A nanobody against a bacterial response regulator

The target was a response regulator from the candidate phyla of Bacteria, possibly a single domain of it: MSTILVVEDEQNLNEAYQMILKHHGHKVLAAYDGNEALDITNDVEPDLILLDLRMPQMGGVEFLKQYDLKKNHPNVKVVIFSNLDTQHEIDEAYRLGADKYMLKAWASPKELIQLVDTLLRQKK

The binder began as this nanobody (VHH): EVQLVESGGGLVQPGRSLTLSCAASGFTISDYYTGWYRQAPGKQRELVAAIYIDTTKYADSVKGRFTISRDNAKNSIYLQMNSLRPEDTALYYCAAFDFSIQQFYWGQGTQVTVSS

Modelled complex:
């Protein structure tokens, strides 16, 4: 059983993603912006973070800068699950330690779950 | 065309029960994350109960009092509301999440009013 943190500012979307991941056997935590994600991760280290880049207050790239995966959380997997980001934003997320990018518009629940499960089996 | 039609709302006294129904057309409800949301005057719409395949979730404020269920043969979901309280007064919406387009379908809502 793995713990996944869903970081998504739209409450209804976040709740739907939580239910899908829970149904497939994961423990799920939720954050609705980057600041809340930082607060939660001060207390709990998830196995995987599902991260939207475009959020009000603190976006996903700024969250990744402050969380500092490479220095402070090298075992945490990060999937960027977002829409219509520029190549620069995608490149920056990878530079900051993101493992995969999945475009929401082309994803199915099966594809998301397969990606998550594959990454969770991998040693980082 | 996708449609969600709620029914079963009304005016009831505290402590009584109601059952809400939501009939879906244009898609197979068992394949979707579906649920009930509510919106009280001046407040944001909030999740009440959801069902995905055989996993359910409830808002803390309704746990033990409300039950979501699904009837695949009727392509419908239901909300059994027991021990109703004045704070349950709201417009109740049926919703379904279409993952392929990242959008929710919403019904028009059914009003539940709990007052003595």
């Amino acid at each position: 059983m793995s713990t996944i943190l869903v970081v998504e500012d739209e409450q209804n979307l976040n709740e739907a993603y939580q239910m899908i991941l829970k149904h497939h056997g994961h423990k799920v935590l939720a954050a609705y912006d980057g600041n809340e994600a930082l607060d939660i991760t001060n207390d709990v280290e998830p196995d995987l973070i599902l991260l939207d880049l475009r959020m009000p207050q603190m976006g996903g790239v700024e969250f990744l800068k402050q969380y500092d995966l490479k220095k402070n959380h090298p075992n945490v997997k990060v999937v960027i699950f977002s829409n219509l980001d520029t190549q620069h934003e995608i490149d920056e997320a990878y530079r900051l330690g993101a493992d995969k990018y999945m475009l929401k518009a082309w994803a199915s629940p099966k594809e998301l779950i397969q990606l998550v499960d594959t990454l969770l089996r991998q040693k980082k | 065309e996708v449609q969600l039609v709620e029914s079963g709302g009304g005016l009831v006294q505290p402590g009584r029960s109601l059952t809400l129904s939501c009939a879906a057309s244009g898609f197979t409800i068992s394949d979707y994350y579906t649920g009930w949301y509510r919106q009280a005057p001046g407040k944001q719409r909030e999740l009440v109960a959801a069902i995905y395949i055989d996993t359910t979730k409830y808002a803390d404020s309704v746990k033990g009092r409300f039950t979501i269920s699904r009837d695949n043969a009727k392509n419908s979901i239901y909300l059994q509301m027991n021990s109703l309280r004045p704070e349950d007064t709201a417009l109740y919406y049926c919703a379904a999440f279409d993952f392929s387009i990242q959008q929710f379908y919403w019904g028009q809502g059914t009003q539940v009013t709990v007052s003595s």

Residues are numbered sequentially along each chain, not by an antibody convention. Every structure and every judgment of binding here came from computation, not from experiment.

The site centered on a helical stretch of the target, where L13, A16, Y17, M19 and I20 formed a largely nonpolar surface bordered by N12, E15, K22 and H23. Beside it, a target loop ran from K104 toward P109. The binder laid CDR1 against the middle of the stretch, CDR2 against the H23 end, and CDR3 across Y17 and the loop, while framework residues met N12 and E15.

The first variant, T55Q+F99G, ranked far worse than the starting design. Binder T55 in CDR2 had hydrogen-bonded to target H23, and binder F99 in CDR3 had nestled among target Y17, I20, F81, P109 and their neighbors. The variant could not be placed on the target with confidence. Losing a large aromatic side chain was a plausible cause, but the two replacements were not separated.

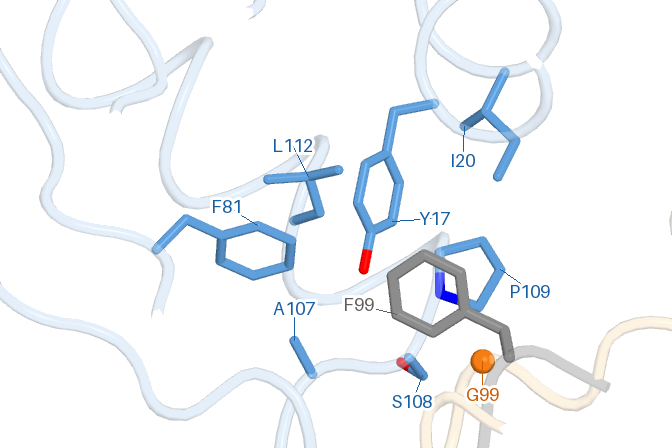
F99G is shown near target Y17, I20, F81 and P109, with the old side chain gray, the new one orange and target residues blue. Each close-up shows one of several predicted models, with close polar atoms joined by dashes; the text follows the consensus of the predictions, so the two can differ.

I53L also ranked far worse than the start. The CDR2 isoleucine had rested against target H23, and with leucine no reliable complex emerged. That contact did not explain why merely moving a branch in the side chain cost so much.

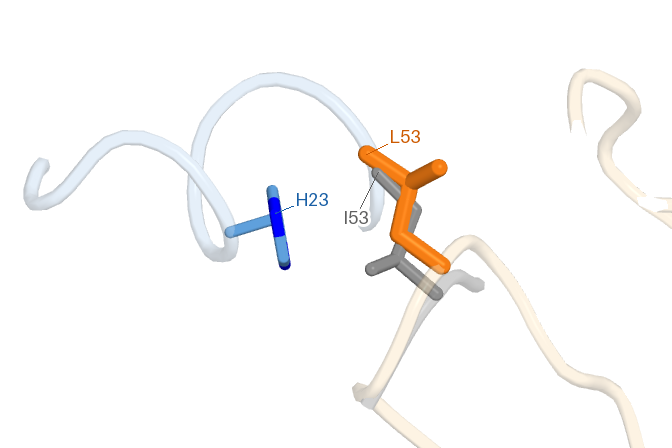
I53L is shown beside target H23.

Q102S+F104Y gave a much poorer predicted binder. In CDR3, Q102 had hydrogen-bonded to target Y17 and lain against target K104, while binder F104 had covered target N12 and L13. Serine may have been too short to keep the bond, or the added hydroxyl may have fitted badly, but the pose was too uncertain to tell.

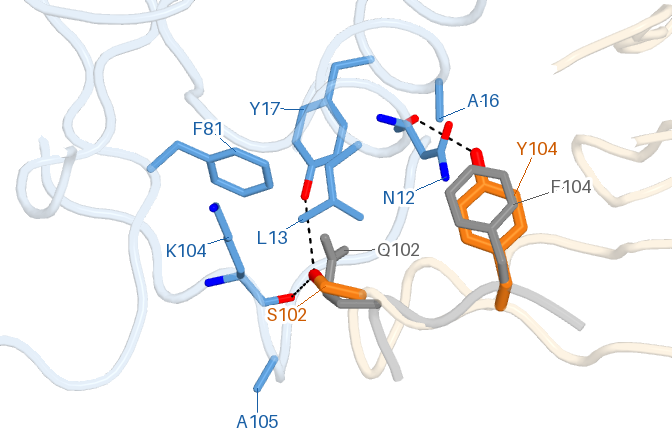
Q102S+F104Y is shown with target N12, L13, Y17 and K104.

T34L ranked better and became the running best. Neither side chain at this CDR1 position made steady contact with the target. Elsewhere, binder L47 lost its contact with target E15, and binder F104 with target L13, so the contacts did not account for the gain. Leucine may have filled the nanobody's own interior better.

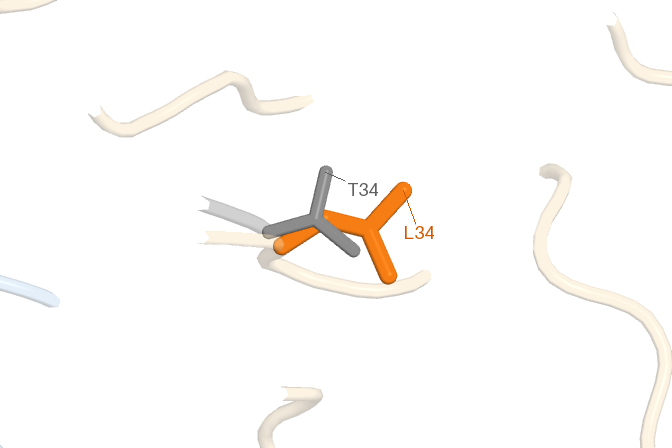
T34L is shown with no target residue close enough to draw.

A50H+F97Y+F99Y, built on the T34L design, ranked far worse. Binder A50 in CDR2 had only grazed target M19, whereas binder F97 had packed against target L13, A16 and Y17, and binder F99 against Y17, I20 and the loop. All three replacements added bulk and polarity near nonpolar surface, which together may explain why no dependable pose was found.

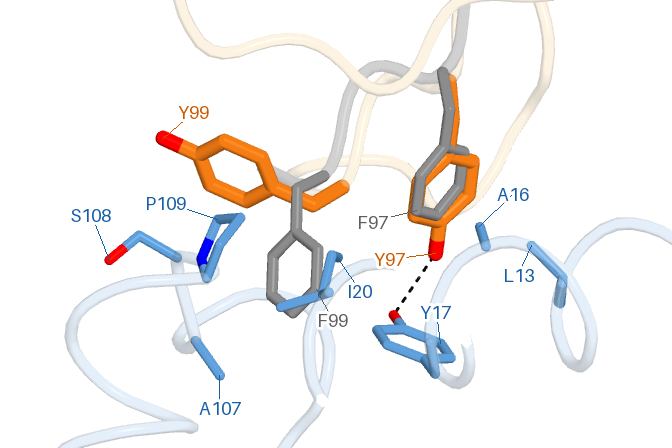
F97Y+F99Y is shown with target L13, A16, Y17 and I20.

Y33H+T56A ranked far worse than the running best. Y33 in CDR1 had spanned target E15, A16 and M19, and T56 in CDR2 had only brushed M19. The new placement was uncertain. A smaller, more polar ring at position 33 seemed the likelier cause, though it was not tested alone.

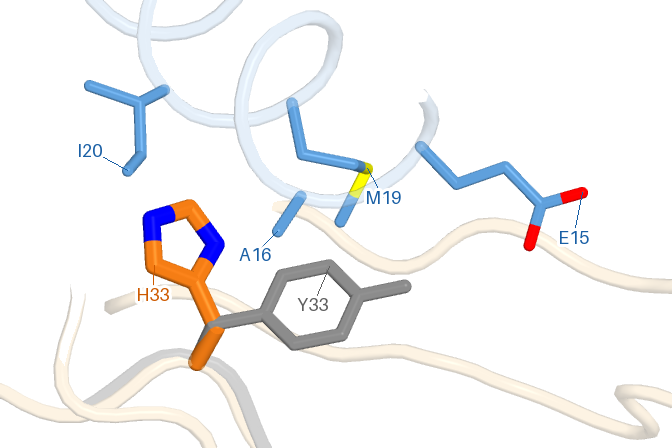
Y33H, laid onto the earlier design's pose, is shown with target E15, A16 and M19.

T55D+T56L+F104P was a far poorer predicted binder. It put a charge where binder T55 had met target M19 and H23, enlarged the neighbor that skirted M19, and removed the CDR3 ring lying on target N12. The complex was not confidently modeled, and either the charge or proline's constraint on the backbone could have contributed.

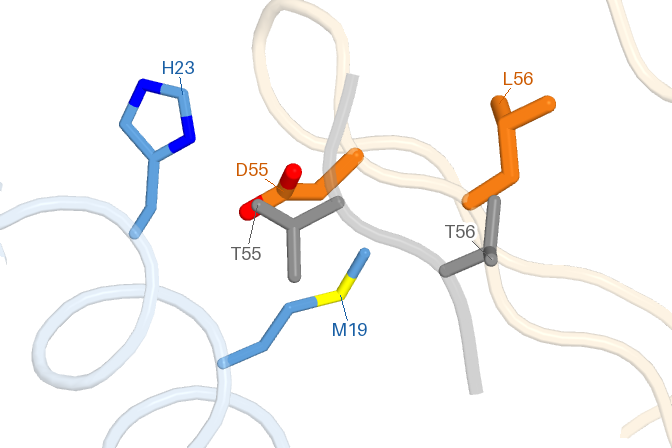
T55D+T56L is shown with target M19 and H23.

Y33F+S100D+Q102H likewise ranked far worse. Binder position 33 lost its hydroxyl, position 100 gained a charge at the fringe of target A105 and A107, and a ring replaced the glutamine that had bonded to target Y17. With no trustworthy pose, the damage could not be assigned to any one of them.

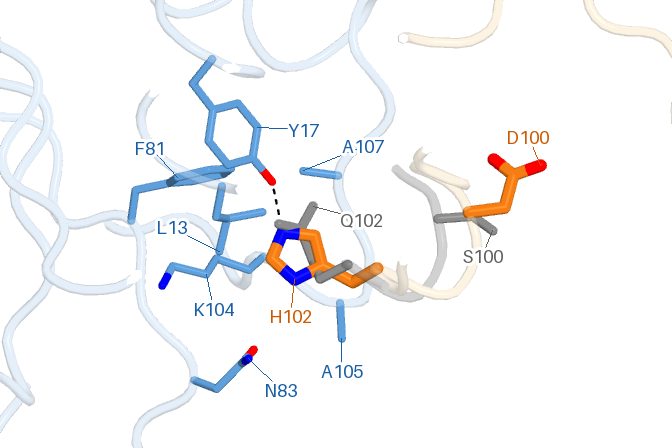
S100D+Q102H is shown with target Y17, K104, A105 and A107.

With Y52S+K57H+Q102N, the design ranked far worse than the running best. In CDR2, Y52 had covered target M19, I20 and H23, and K57 had leaned on M19. Serine could hardly cover the same surface, and asparagine at binder position 102 may have fallen short of target Y17, although no clear placement was available to confirm either idea.

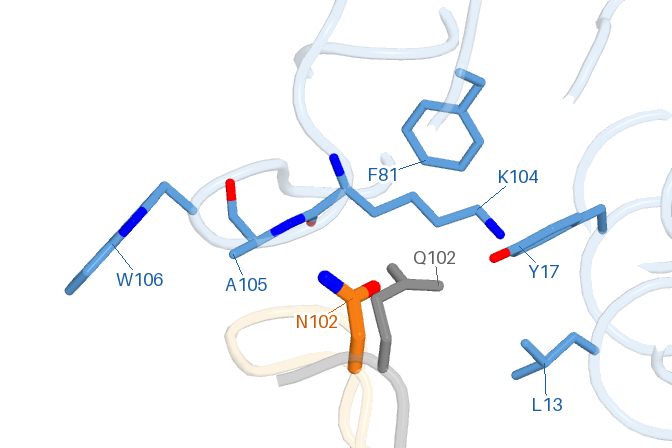
Q102N, laid onto the earlier design's pose, is shown with target Y17 and K104.

Y33F alone ranked worse. The ring kept its contacts with target A16 and M19 but no longer reached E15. Target M19 also gained contact with binder A50 and lost it with binder T55. In this setting, the hydroxyl probably helped by extending the ring toward the polar edge of the site.

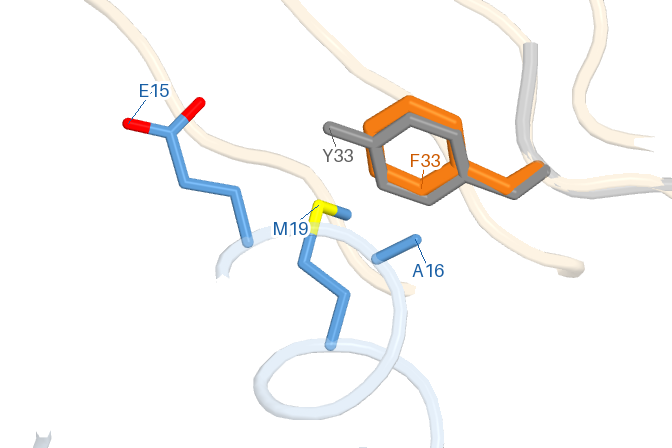
Y33F is shown with target E15, A16 and M19.

I51P+F97D+F104Y produced a much poorer predicted binder. Its position on the target was unresolved. Aspartate in place of binder F97 would have brought a charge against target L13, A16 and Y17, a likely penalty. Proline in CDR2, where I51 had scarcely met target M19, and the new hydroxyl near target N12 may also have mattered.

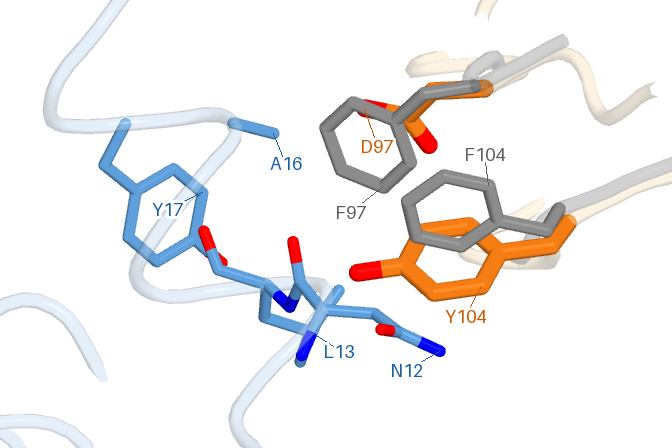
F97D+F104Y, laid onto the earlier design's pose, is shown with target N12, L13, A16 and Y17.

I51A ranked worse than the running best. Both side chains made only glancing contact with target M19, so the effect was probably indirect, through weaker support for CDR2. Binder F104 regained target L13, but binder Y33 lost target E15, and binder K57 came close to the like charge of target K22.

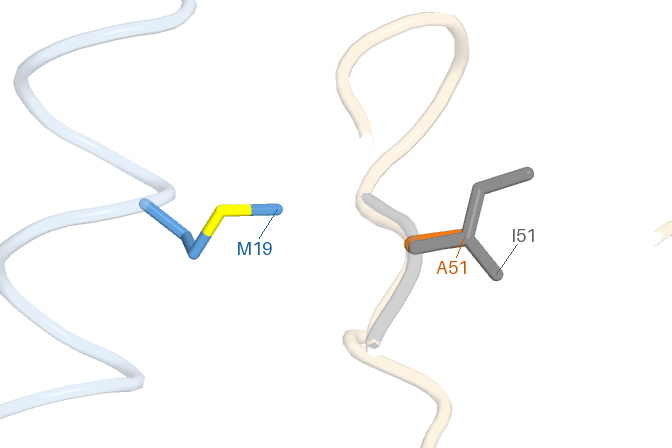
I51A is shown beside target M19.

F97Y+F104L was a far poorer predicted binder. These CDR3 rings had covered target L13, A16 and Y17 from position 97 and target N12 from position 104. The variant found no convincing pose, perhaps because a hydroxyl now faced nonpolar surface, or because leucine could not stand in for a flat ring.

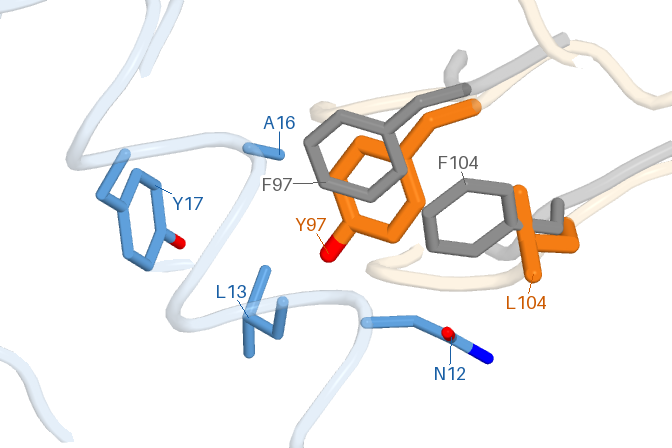
F97Y+F104L is shown with target N12, L13, A16 and Y17.

I53G+T56I+I101V ranked far worse. Glycine gave up most of the packing against target H23, while binder position 56 remained marginal and position 101 still had no steady contact. The binder's Y33, F97 and F99 lost touch with target E15, Y17 and F81, respectively, and binder K57 again approached target K22. The fit appeared to loosen across the site, perhaps because CDR2 had become more flexible.

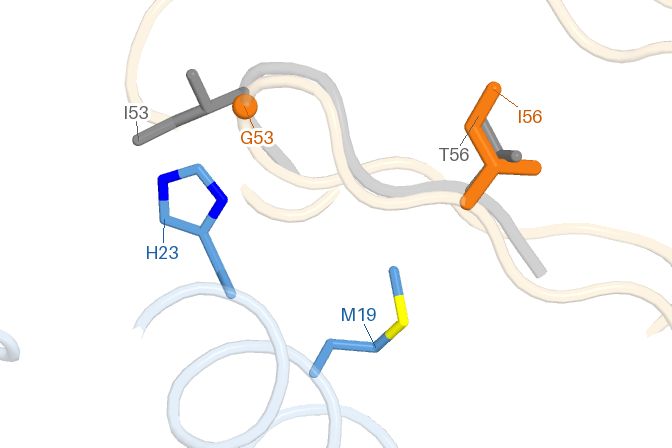
I53G+T56I is shown with target M19 and H23.

I53L+K57D+S100D ranked better and joined T34L in the running best. Binder D57 stayed against target M19 and formed a salt bridge with target K22, which the former lysine could only repel. Binder L53 still lay on target H23, and D100 remained at the edge of the target loop. Binder Y37 gained a hydrogen bond to target E15, and binder L47 and A50 met target E15 and M19, although binder F99 lost target F81, A107 and S108. The charge reversal offered the clearest explanation but was not isolated. I53L, costly alone in the starting design, was tolerated in this company.

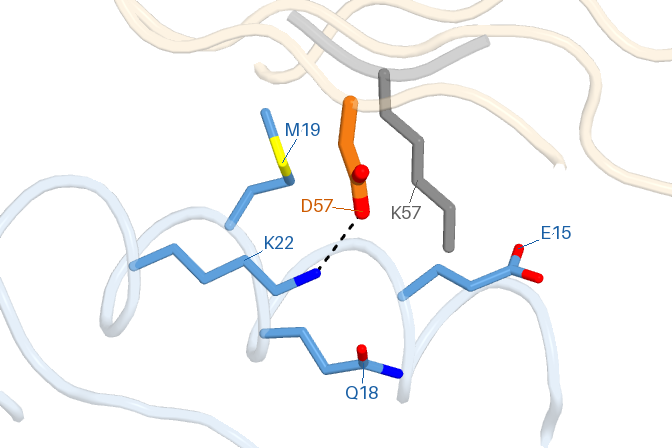
K57D is shown with target E15, Q18, M19 and K22.

Y33F+F99Y gave a better predicted binder and was carried forward. Binder Y99 kept the ring's packing against target A16, Y17, I20 and P109 and added a hydrogen bond to the backbone of A16. Binder F33 again gave up target E15, while binder T55 reached target K22. Because Y33F alone had ranked worse earlier, the new bond was the likelier benefit, though the background had also changed. F99Y's earlier poor showing may have reflected its partners, A50H and F97Y.

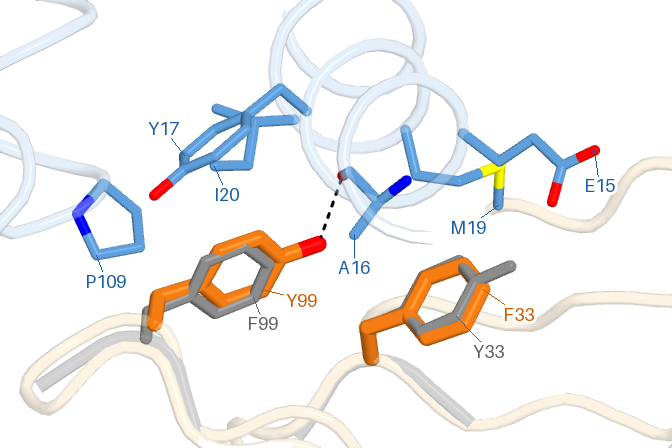
Y33F+F99Y is shown with target A16, Y17, M19, I20 and P109.

D100S, restoring the original CDR3 serine, ranked far worse. Aspartate had only skimmed target A105, S108 and P109, and serine skimmed A105 alone. Yet binder Y99 lost both its packing and its hydrogen bond with target A16 while meeting target S108, and binder T55 lost target K22. Aspartate may therefore have helped indirectly, by holding CDR3 in a shape that suited the tyrosine.

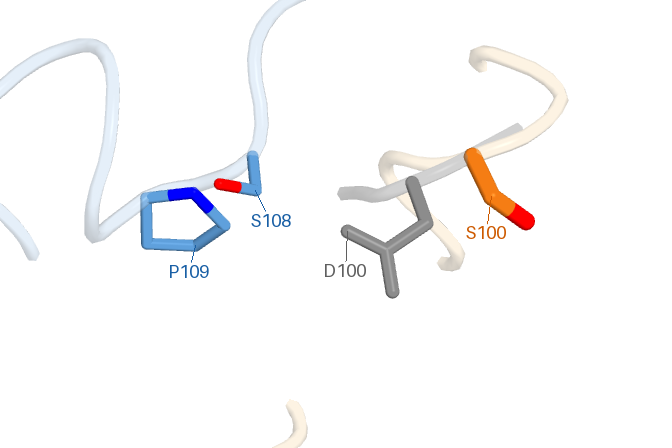
D100S is shown with target S108 and P109.

F97W was a much poorer predicted binder than the running best. Phenylalanine had fitted against target L13, A16 and Y17, whereas tryptophan left the complex poorly defined. The double ring was probably too large for that space.

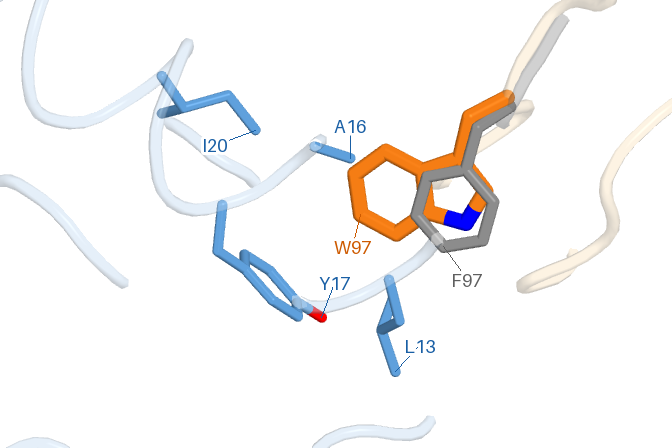
F97W is shown with target L13, A16, Y17 and I20.

The best design overall carried Y33F+T34L+I53L+K57D+F99Y+S100D. It ranked far better than the start, with a confidently predicted interface, and had this sequence: EVQLVESGGGLVQPGRSLTLSCAASGFTISDYFLGWYRQAPGKQRELVAAIYLDTTDYADSVKGRFTISRDNAKNSIYLQMNSLRPEDTALYYCAAFDYDIQQFYWGQGTQVTVSS

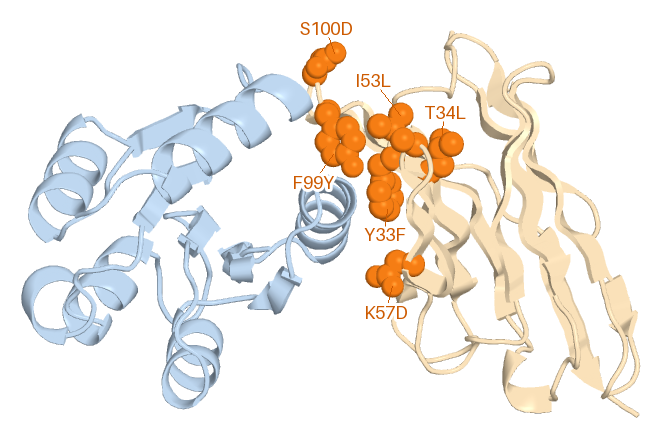
The whole final complex is shown with the target pale blue, the binder pale orange and the side chains that differ from the start as orange spheres.

The predictions favored aromatic cover over the target's nonpolar helical face: phenylalanine at binder position 97 against L13, A16 and Y17, tyrosine at 99 bonded to the A16 backbone, tyrosine at 52 over M19 and I20, and, depending on background, phenylalanine or tyrosine at 33. Around the rim they favored polar partners, with binder D57 opposite target K22, binder D54 and T55 bonded to target H23, binder Y37 to target E15, and binder Q102 to target Y17, while binder F104 and W106 covered target N12. Binder L34, I51 and D100 mattered despite little direct contact. The predictions argued against a larger ring at 97 and, less certainly because the replacements came in groups, against polarity there, small side chains at 52, 53, 99 or 102, and a positive charge facing target K22.